Biochemist: The target is tRNA 2-thiouridine synthesizing protein A from Bacillales: MIEIQGQVKIDFVYDAGSASCGELIMNIYLKMKQLEVGQVMEVISYDLSAVEDVPSWCRMQGHTLLHSEQGGLLQTHFFIQKEMK

The starting nanobody, numbered sequentially along its chain, is: QVQLVESGGGSVQAGGSLRLSCAASGYTDSVEAYGWFRQAPGKEREGVAALLPRTGRPYYADSVKGRFTVSLDNAKNTVYLQMNSLKPEDTALYYCAAIETNGFRIFRPSDYAYWGQGTQVTVSA

Backbone model:
Amino acid sequence: MIEIQGQVKIDFVYDAGSASCGELIMNIYLKMKQLEVGQVMEVISYDLSAVEDVPSWCRMQGHTLLHSEQGGLLQTHFFIQKEMK
Amino acid sequence: QVQLVESGGGSVQAGGSLRLSCAASGYTDSVEAYGWFRQAPGKEREGVAALLPRTGRPYYADSVKGRFTVSLDNAKNTVYLQMNSLKPEDTALYYCAAIETNGFRIFRPSDYAYWGQGTQVTVSA
Repeated sequence: MIEIQGQVKIDFVYDAGSASCGELIMNIYLKMKQLEVGQVMEVISYDLSAVEDVPSWCRMQGHTLLHSEQGGLLQTHFFIQKEMK
Repeated sequence: QVQLVESGGGSVQAGGSLRLSCAASGYTDSVEAYGWFRQAPGKEREGVAALLPRTGRPYYADSVKGRFTVSLDNAKNTVYLQMNSLKPEDTALYYCAAIETNGFRIFRPSDYAYWGQGTQVTVSA
């Protein structure tokens, strides 16, 4: 997995822990409200379905998924840039 | 209820190295991140490095990337900051901090709930 090192500032980190499915998506939505346009949230998920759910949510909301990468077991990191609208 | 105690500060000449320690105690299982911050006289407190215990993932301010390394010894609940290639502009009071809140701005001091008392680092030319 190629890491986006030193070229994208991470403004906000959300380690979702046990959150999954609707809870995960709801939490991302609520926390995204705390960001300004252009800022980047790193979401760390341990839910297998997030690999499909988070990219889909980003497309529906109009946010940019800059990158995703695997960390540890079942651990996926999503780097989401907040967009206008 | 997390207590943080920094140590390892001191004086060193430019180009030298120091290793700071932050011993964490109390309800450390709930800590979402440990952060290192610094404050030079007349300046605002700024983030230096941070680490998420669950993932081991480190984060660095641009000014210290490649020179500083943050790490955690889980057995000792101790966070380290290895500072190499030190410069006079690294002179500051260094603080260890912790946050329990889920979702936070990684280098925003106001998001961190627990703070140590700081350890002085002085780098002479």

Structural biologist: No design here has been made or tested; structures and binding outcomes alike are predictions.

Biochemist: The first step mutates nanobody Gly103 to Pro, in CDR3. Is predicted binding worse?

Structural biologist: No, it's comparable, so glycine stays. Glycine grazes target Phe12, Val13, Tyr14 and Lys31; proline grazes only Val13. The pose shifts, and binder Asn102 loses its hydrogen bonds while Phe104 and Lys65 gain contacts, perhaps an even trade.

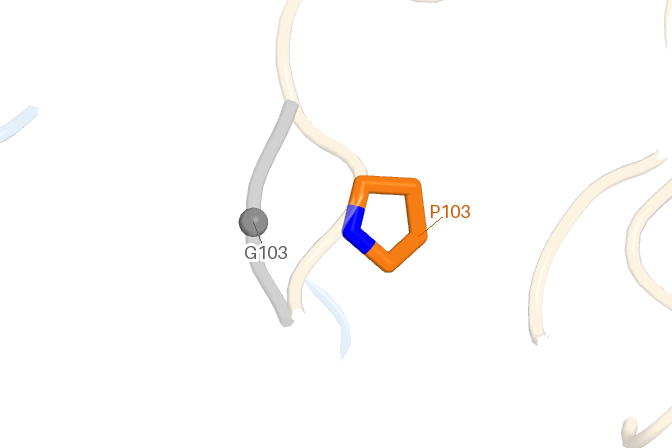
Gly103 to Pro, with the old binder overlaid on the new pose: old side chains are gray, new ones orange and target residues blue, though none is close enough here. Here and below, any dashes link polar atoms that lie close in one sampled model; the discussion ignores those that don't recur across predictions.

Biochemist: Does Phe104 to Trp improve predicted affinity?

Structural biologist: No, it drops. Both residues lie against target Val13 and hydrogen-bond to it backbone to backbone. The larger ring adds no partner, and the contacts don't clearly explain the decline.

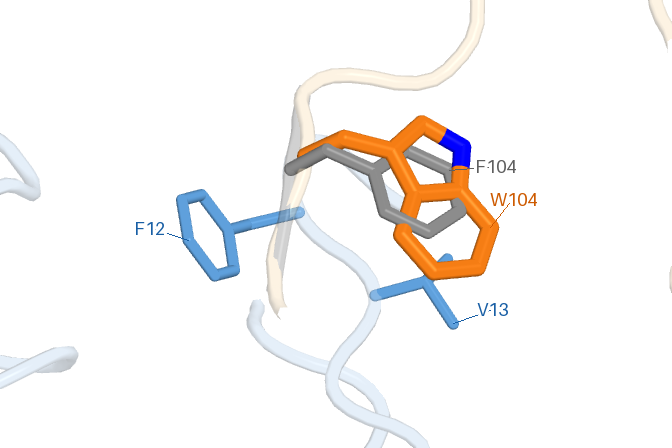
Phe104 to Trp, with target Phe12 and Val13.

Biochemist: If built, would Arg54 to Trp, in CDR2, beat the current lead?

Structural biologist: Probably not; it's predicted to fall short. Arginine forms a salt bridge with target Asp15 and rests against Tyr46. Tryptophan finds no lasting contact in exchange, the likely cost. Binder Arg57 also loses its salt bridge to target Glu69.

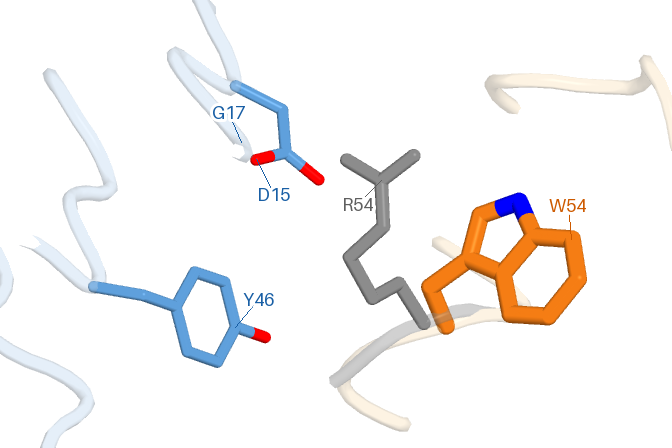
Arg54 to Trp, with target Asp15, Gly17 and Tyr46.

Biochemist: Is Gly103 to Arg expected to bind worse?

Structural biologist: Yes, far worse. No reliable pose emerges, so I can't say what replaces glycine's light contacts or why it fares so badly.

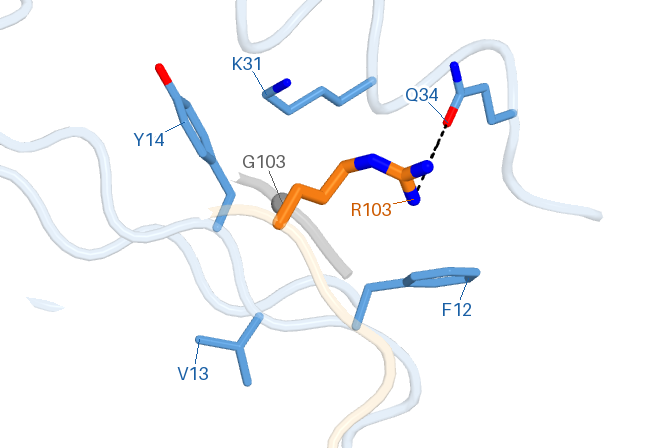
Gly103 to Arg, with target Phe12, Val13, Tyr14, Lys31 and Gln34.

Biochemist: Does Gly56 to Ser raise the computed affinity?

Structural biologist: No, it holds steady. Neither residue at this CDR2 position consistently touches the target. The starting design remains the current lead.

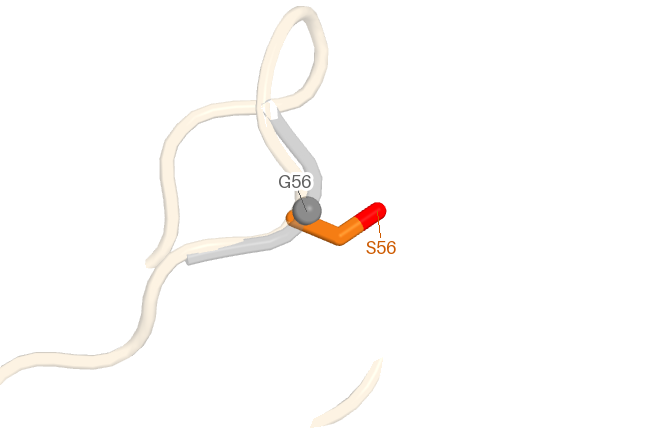
Gly56 to Ser, with no target residue near enough to draw.

Biochemist: Would Arg105 to Trp, in CDR3, outdo it?

Structural biologist: Most likely, yes; it's predicted to bind better and becomes the current lead. Arginine only brushes target Asp11, Phe12 and Gln34. Tryptophan settles against all three and reaches Leu35 and Gln39. Its broad ring probably covers this partly hydrophobic patch better than a flexible, charged chain.

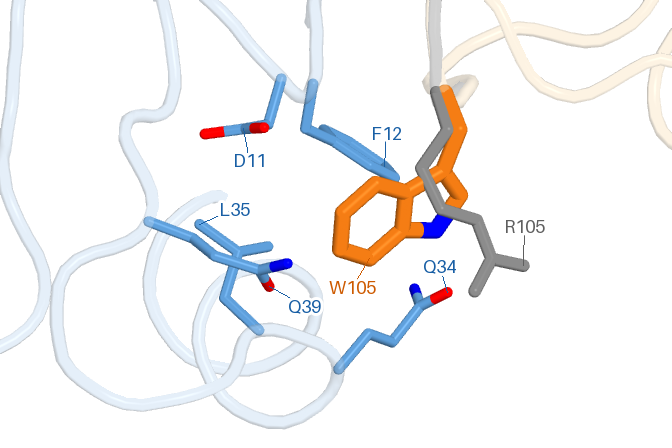
Arg105 to Trp, with target Asp11, Phe12, Gln34, Leu35 and Gln39.

Biochemist: Is Ile106 to Val predicted to be worse than the current lead?

Structural biologist: No, they're comparable, and isoleucine stays. Both branched residues nestle against target Val13 and keep a backbone hydrogen bond with Asp11, so the extra carbon seems to matter little.

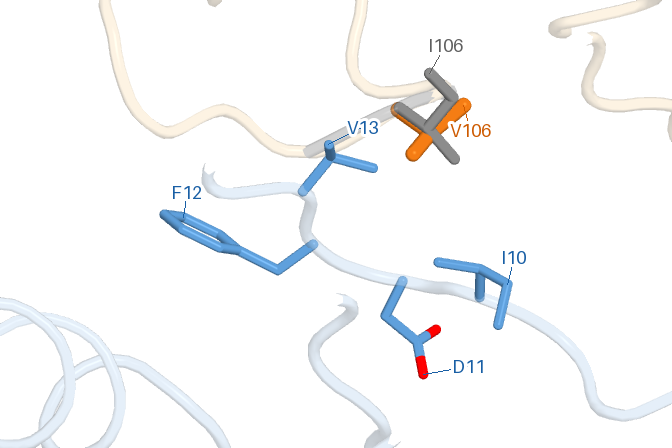
Ile106 to Val, with target Ile10, Asp11, Phe12 and Val13.

Biochemist: Does Phe104 to Tyr improve modelled affinity?

Structural biologist: No, it's level, so phenylalanine remains. The backbone bond and packing with target Val13 persist, and the hydroxyl finds no partner.

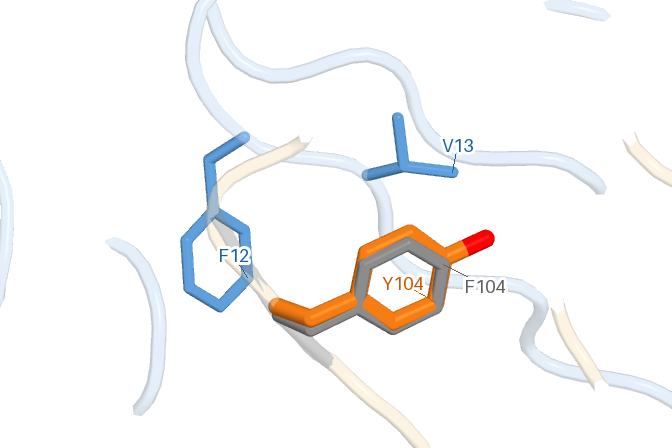
Phe104 to Tyr, with target Phe12 and Val13.

Biochemist: Would Tyr59 to Phe, in CDR2, beat the current lead?

Structural biologist: No, it's predicted to fall far short. The ring still meets target Ile10 and Val13, but its hydrogen bond and packing with Glu42 vanish, as does binder Arg57's bridge to target Glu69. Only a hydroxyl is removed, which suggests its bond to the Glu42 carboxylate is an anchor.

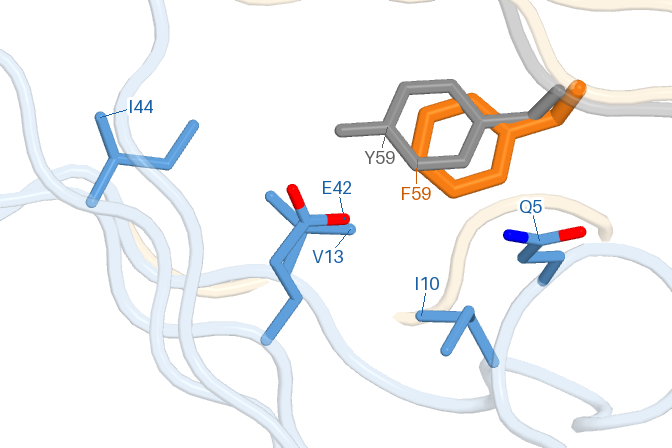
Tyr59 to Phe, with target Gln5, Ile10, Val13, Glu42 and Ile44.

Biochemist: With Trp105 present, is Gly103 to Arg expected to bind worse?

Structural biologist: No, this time it's comparable, though not carried forward. Arginine lies along target Phe12, Tyr14 and Lys31 and hydrogen-bonds to Asn27. Binder Asn102 trades target Tyr14 for closer contact with Asp15, while binder Trp105 loses target Gln34. Evidently a mutation's outcome can depend on its neighbours.

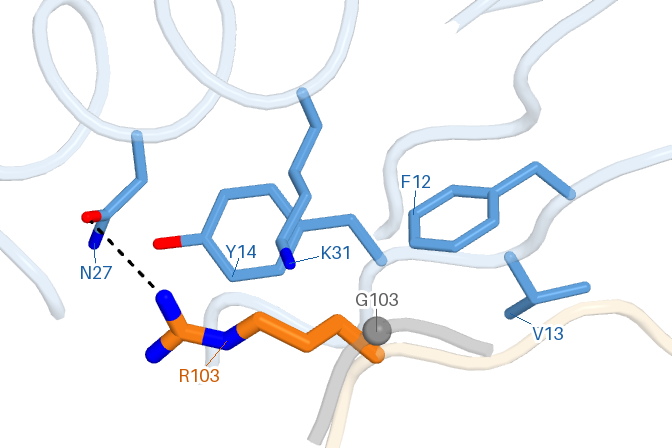
Gly103 to Arg, with target Phe12, Val13, Tyr14, Asn27 and Lys31.

Biochemist: Does Leu52 to Pro, in CDR2, improve predicted affinity?

Structural biologist: No, it's steady, and leucine stays. Leucine only skims target Val13 and Ile44, so proline probably sacrifices little by losing touch. Binder Ile106 meanwhile gains packing against target Ile10 and Asp11.

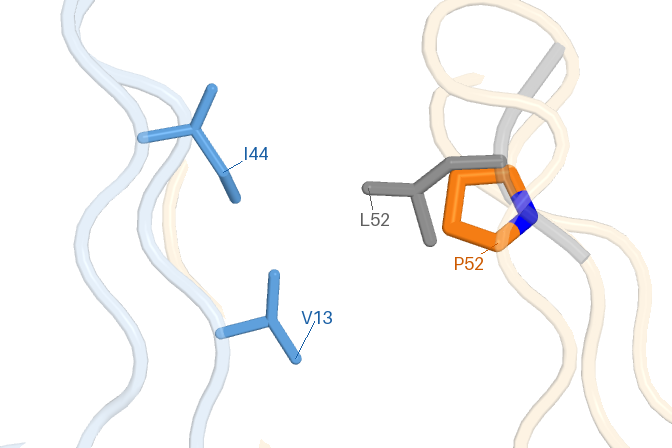
Leu52 to Pro, with target Val13 and Ile44.

Biochemist: Would Thr55 to Ile, in the same loop, surpass the current lead?

Structural biologist: Most likely, yes; predicted binding improves, and the mutation is kept. Both residues sit against target Ile44 and Gln75, but isoleucine's nonpolar surface may suit Ile44 better. Binder Arg54 gains a hydrogen bond to target Tyr46. Binder Arg57's bridge to target Glu69 disappears, so that bridge looks dispensable.

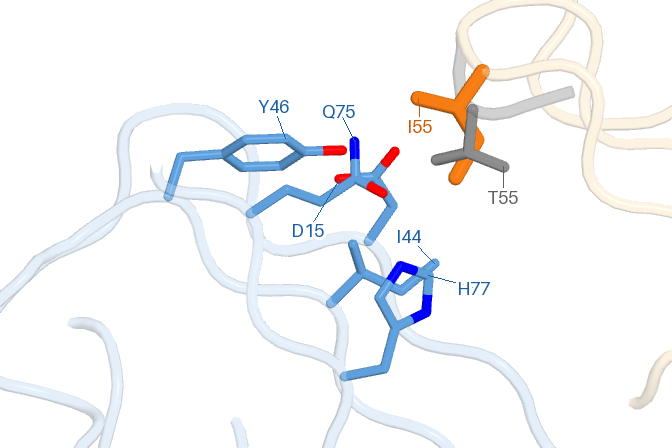
Thr55 to Ile, with target Asp15, Ile44, Tyr46, Gln75 and His77.

Biochemist: On that background, is Phe104 to Tyr worse in the model?

Structural biologist: No, they're comparable again, with the same backbone bond and packing at target Val13. Phenylalanine stays.

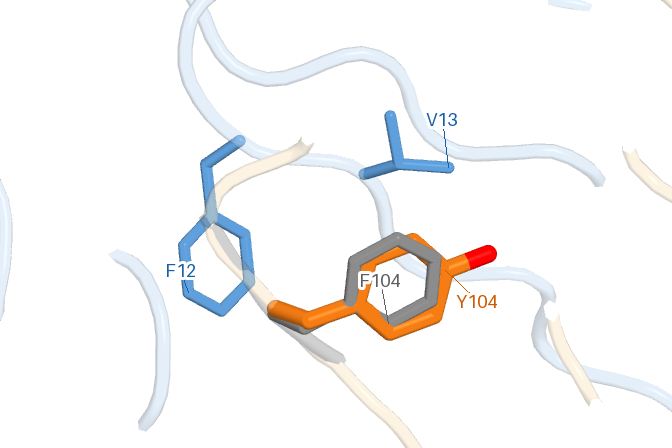
Phe104 to Tyr, with target Phe12 and Val13.

Biochemist: Does Ile106 to His raise predicted affinity?

Structural biologist: No, it drops sharply. Histidine touches target Ile10 and Asp11 and hydrogen-bonds to Ile10's backbone, but abandons Val13 and the backbone bond with Asp11. The polar ring probably disrupts the strand-like pairing that isoleucine and valine both support.

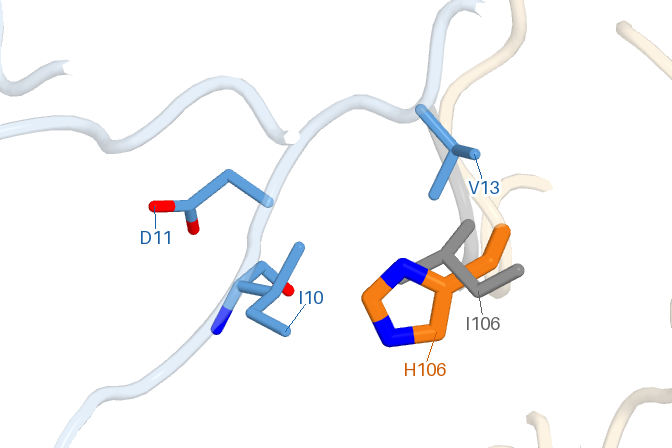
Ile106 to His, with target Ile10, Asp11 and Val13.

Biochemist: Would Gly103 to Tyr beat the current lead?

Structural biologist: Most likely, yes; it's predicted to bind better and takes over. Tyrosine presses against target Phe12, Tyr14 and Lys31, which glycine only grazes. Arginine reaches them too without a gain, so an uncharged aromatic may better suit two rings and a lysine. Binder Asn102 exchanges target Tyr14 for a backbone bond with Asp15, and binder Ile55 moves from target Ile44 and Gln75 to Leu73.

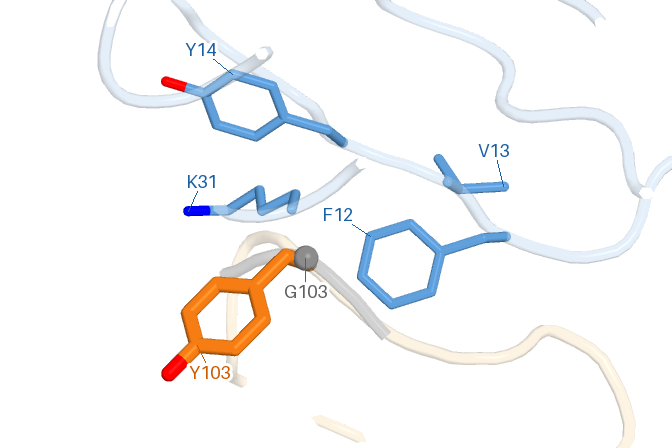
Gly103 to Tyr, with target Phe12, Val13, Tyr14 and Lys31.

Biochemist: Is Glu32 to Ile, in CDR1, expected to bind worse?

Structural biologist: No, it's comparable, so glutamate stays. Isoleucine removes a like charge beside target Asp15 but also loses contact with it, and the effects may cancel.

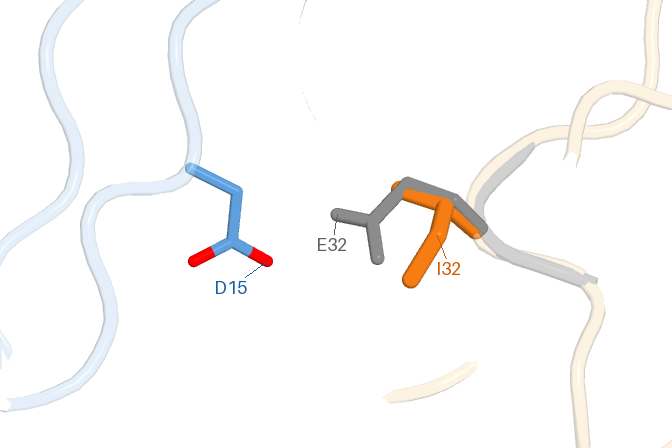
Glu32 to Ile, with target Asp15.

Biochemist: Does Arg54 to Tyr improve computed affinity?

Structural biologist: No, it's steady, and arginine remains. Tyrosine gives up the salt bridge to target Asp15 and the contacts with Tyr46, but reaches Leu73. That may compensate, whereas tryptophan, in the starting design, finds nothing.

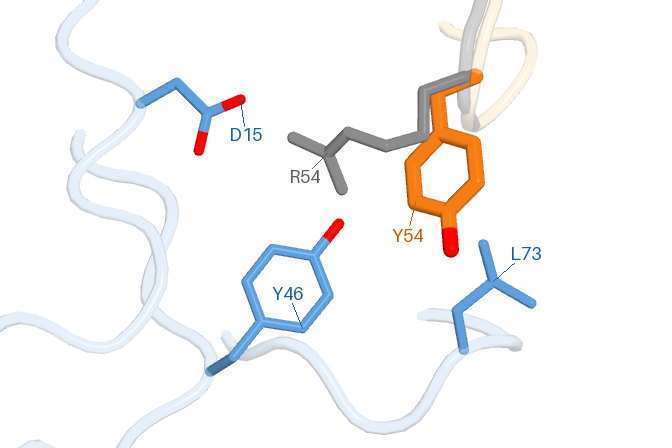
Arg54 to Tyr, with target Asp15, Tyr46 and Leu73.

Biochemist: Which design comes out best?

Structural biologist: The one combining Arg105 to Trp, Thr55 to Ile and Gly103 to Tyr. It has a confidently modelled interface and is predicted to bind far better than the start: QVQLVESGGGSVQAGGSLRLSCAASGYTDSVEAYGWFRQAPGKEREGVAALLPRIGRPYYADSVKGRFTVSLDNAKNTVYLQMNSLKPEDTALYYCAAIETNYFWIFRPSDYAYWGQGTQVTVSA

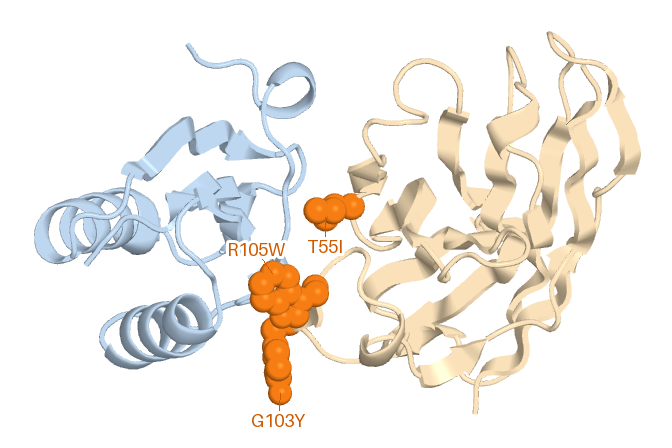
The final complex, with the target pale blue, the binder pale orange and the changed side chains as orange spheres.

Biochemist: What does this target want from a binder?

Structural biologist: The predictions favor a CDR3 paired along the target's strand, with binder Asn102, Phe104 and Ile106 making backbone bonds to target Asp15, Val13 and Asp11. Binder position 104 suits phenylalanine or tyrosine, and 106 isoleucine or valine. Between them, aromatic binder Tyr103 and Trp105 cover target Phe12 and its neighbours.

In CDR2, they favor Tyr59's hydroxyl on target Glu42, which binder Arg57 also engages, and a hydrophobic Ile55. Binder position 54 does best with a side chain that finds a partner, such as arginine at target Asp15. The substitutions at binder positions 32, 52 and 56 change little. They argue against tryptophan at 54 or 104, histidine at 106 and losing the hydroxyl at 59, while arginine at 103 is at best neutral.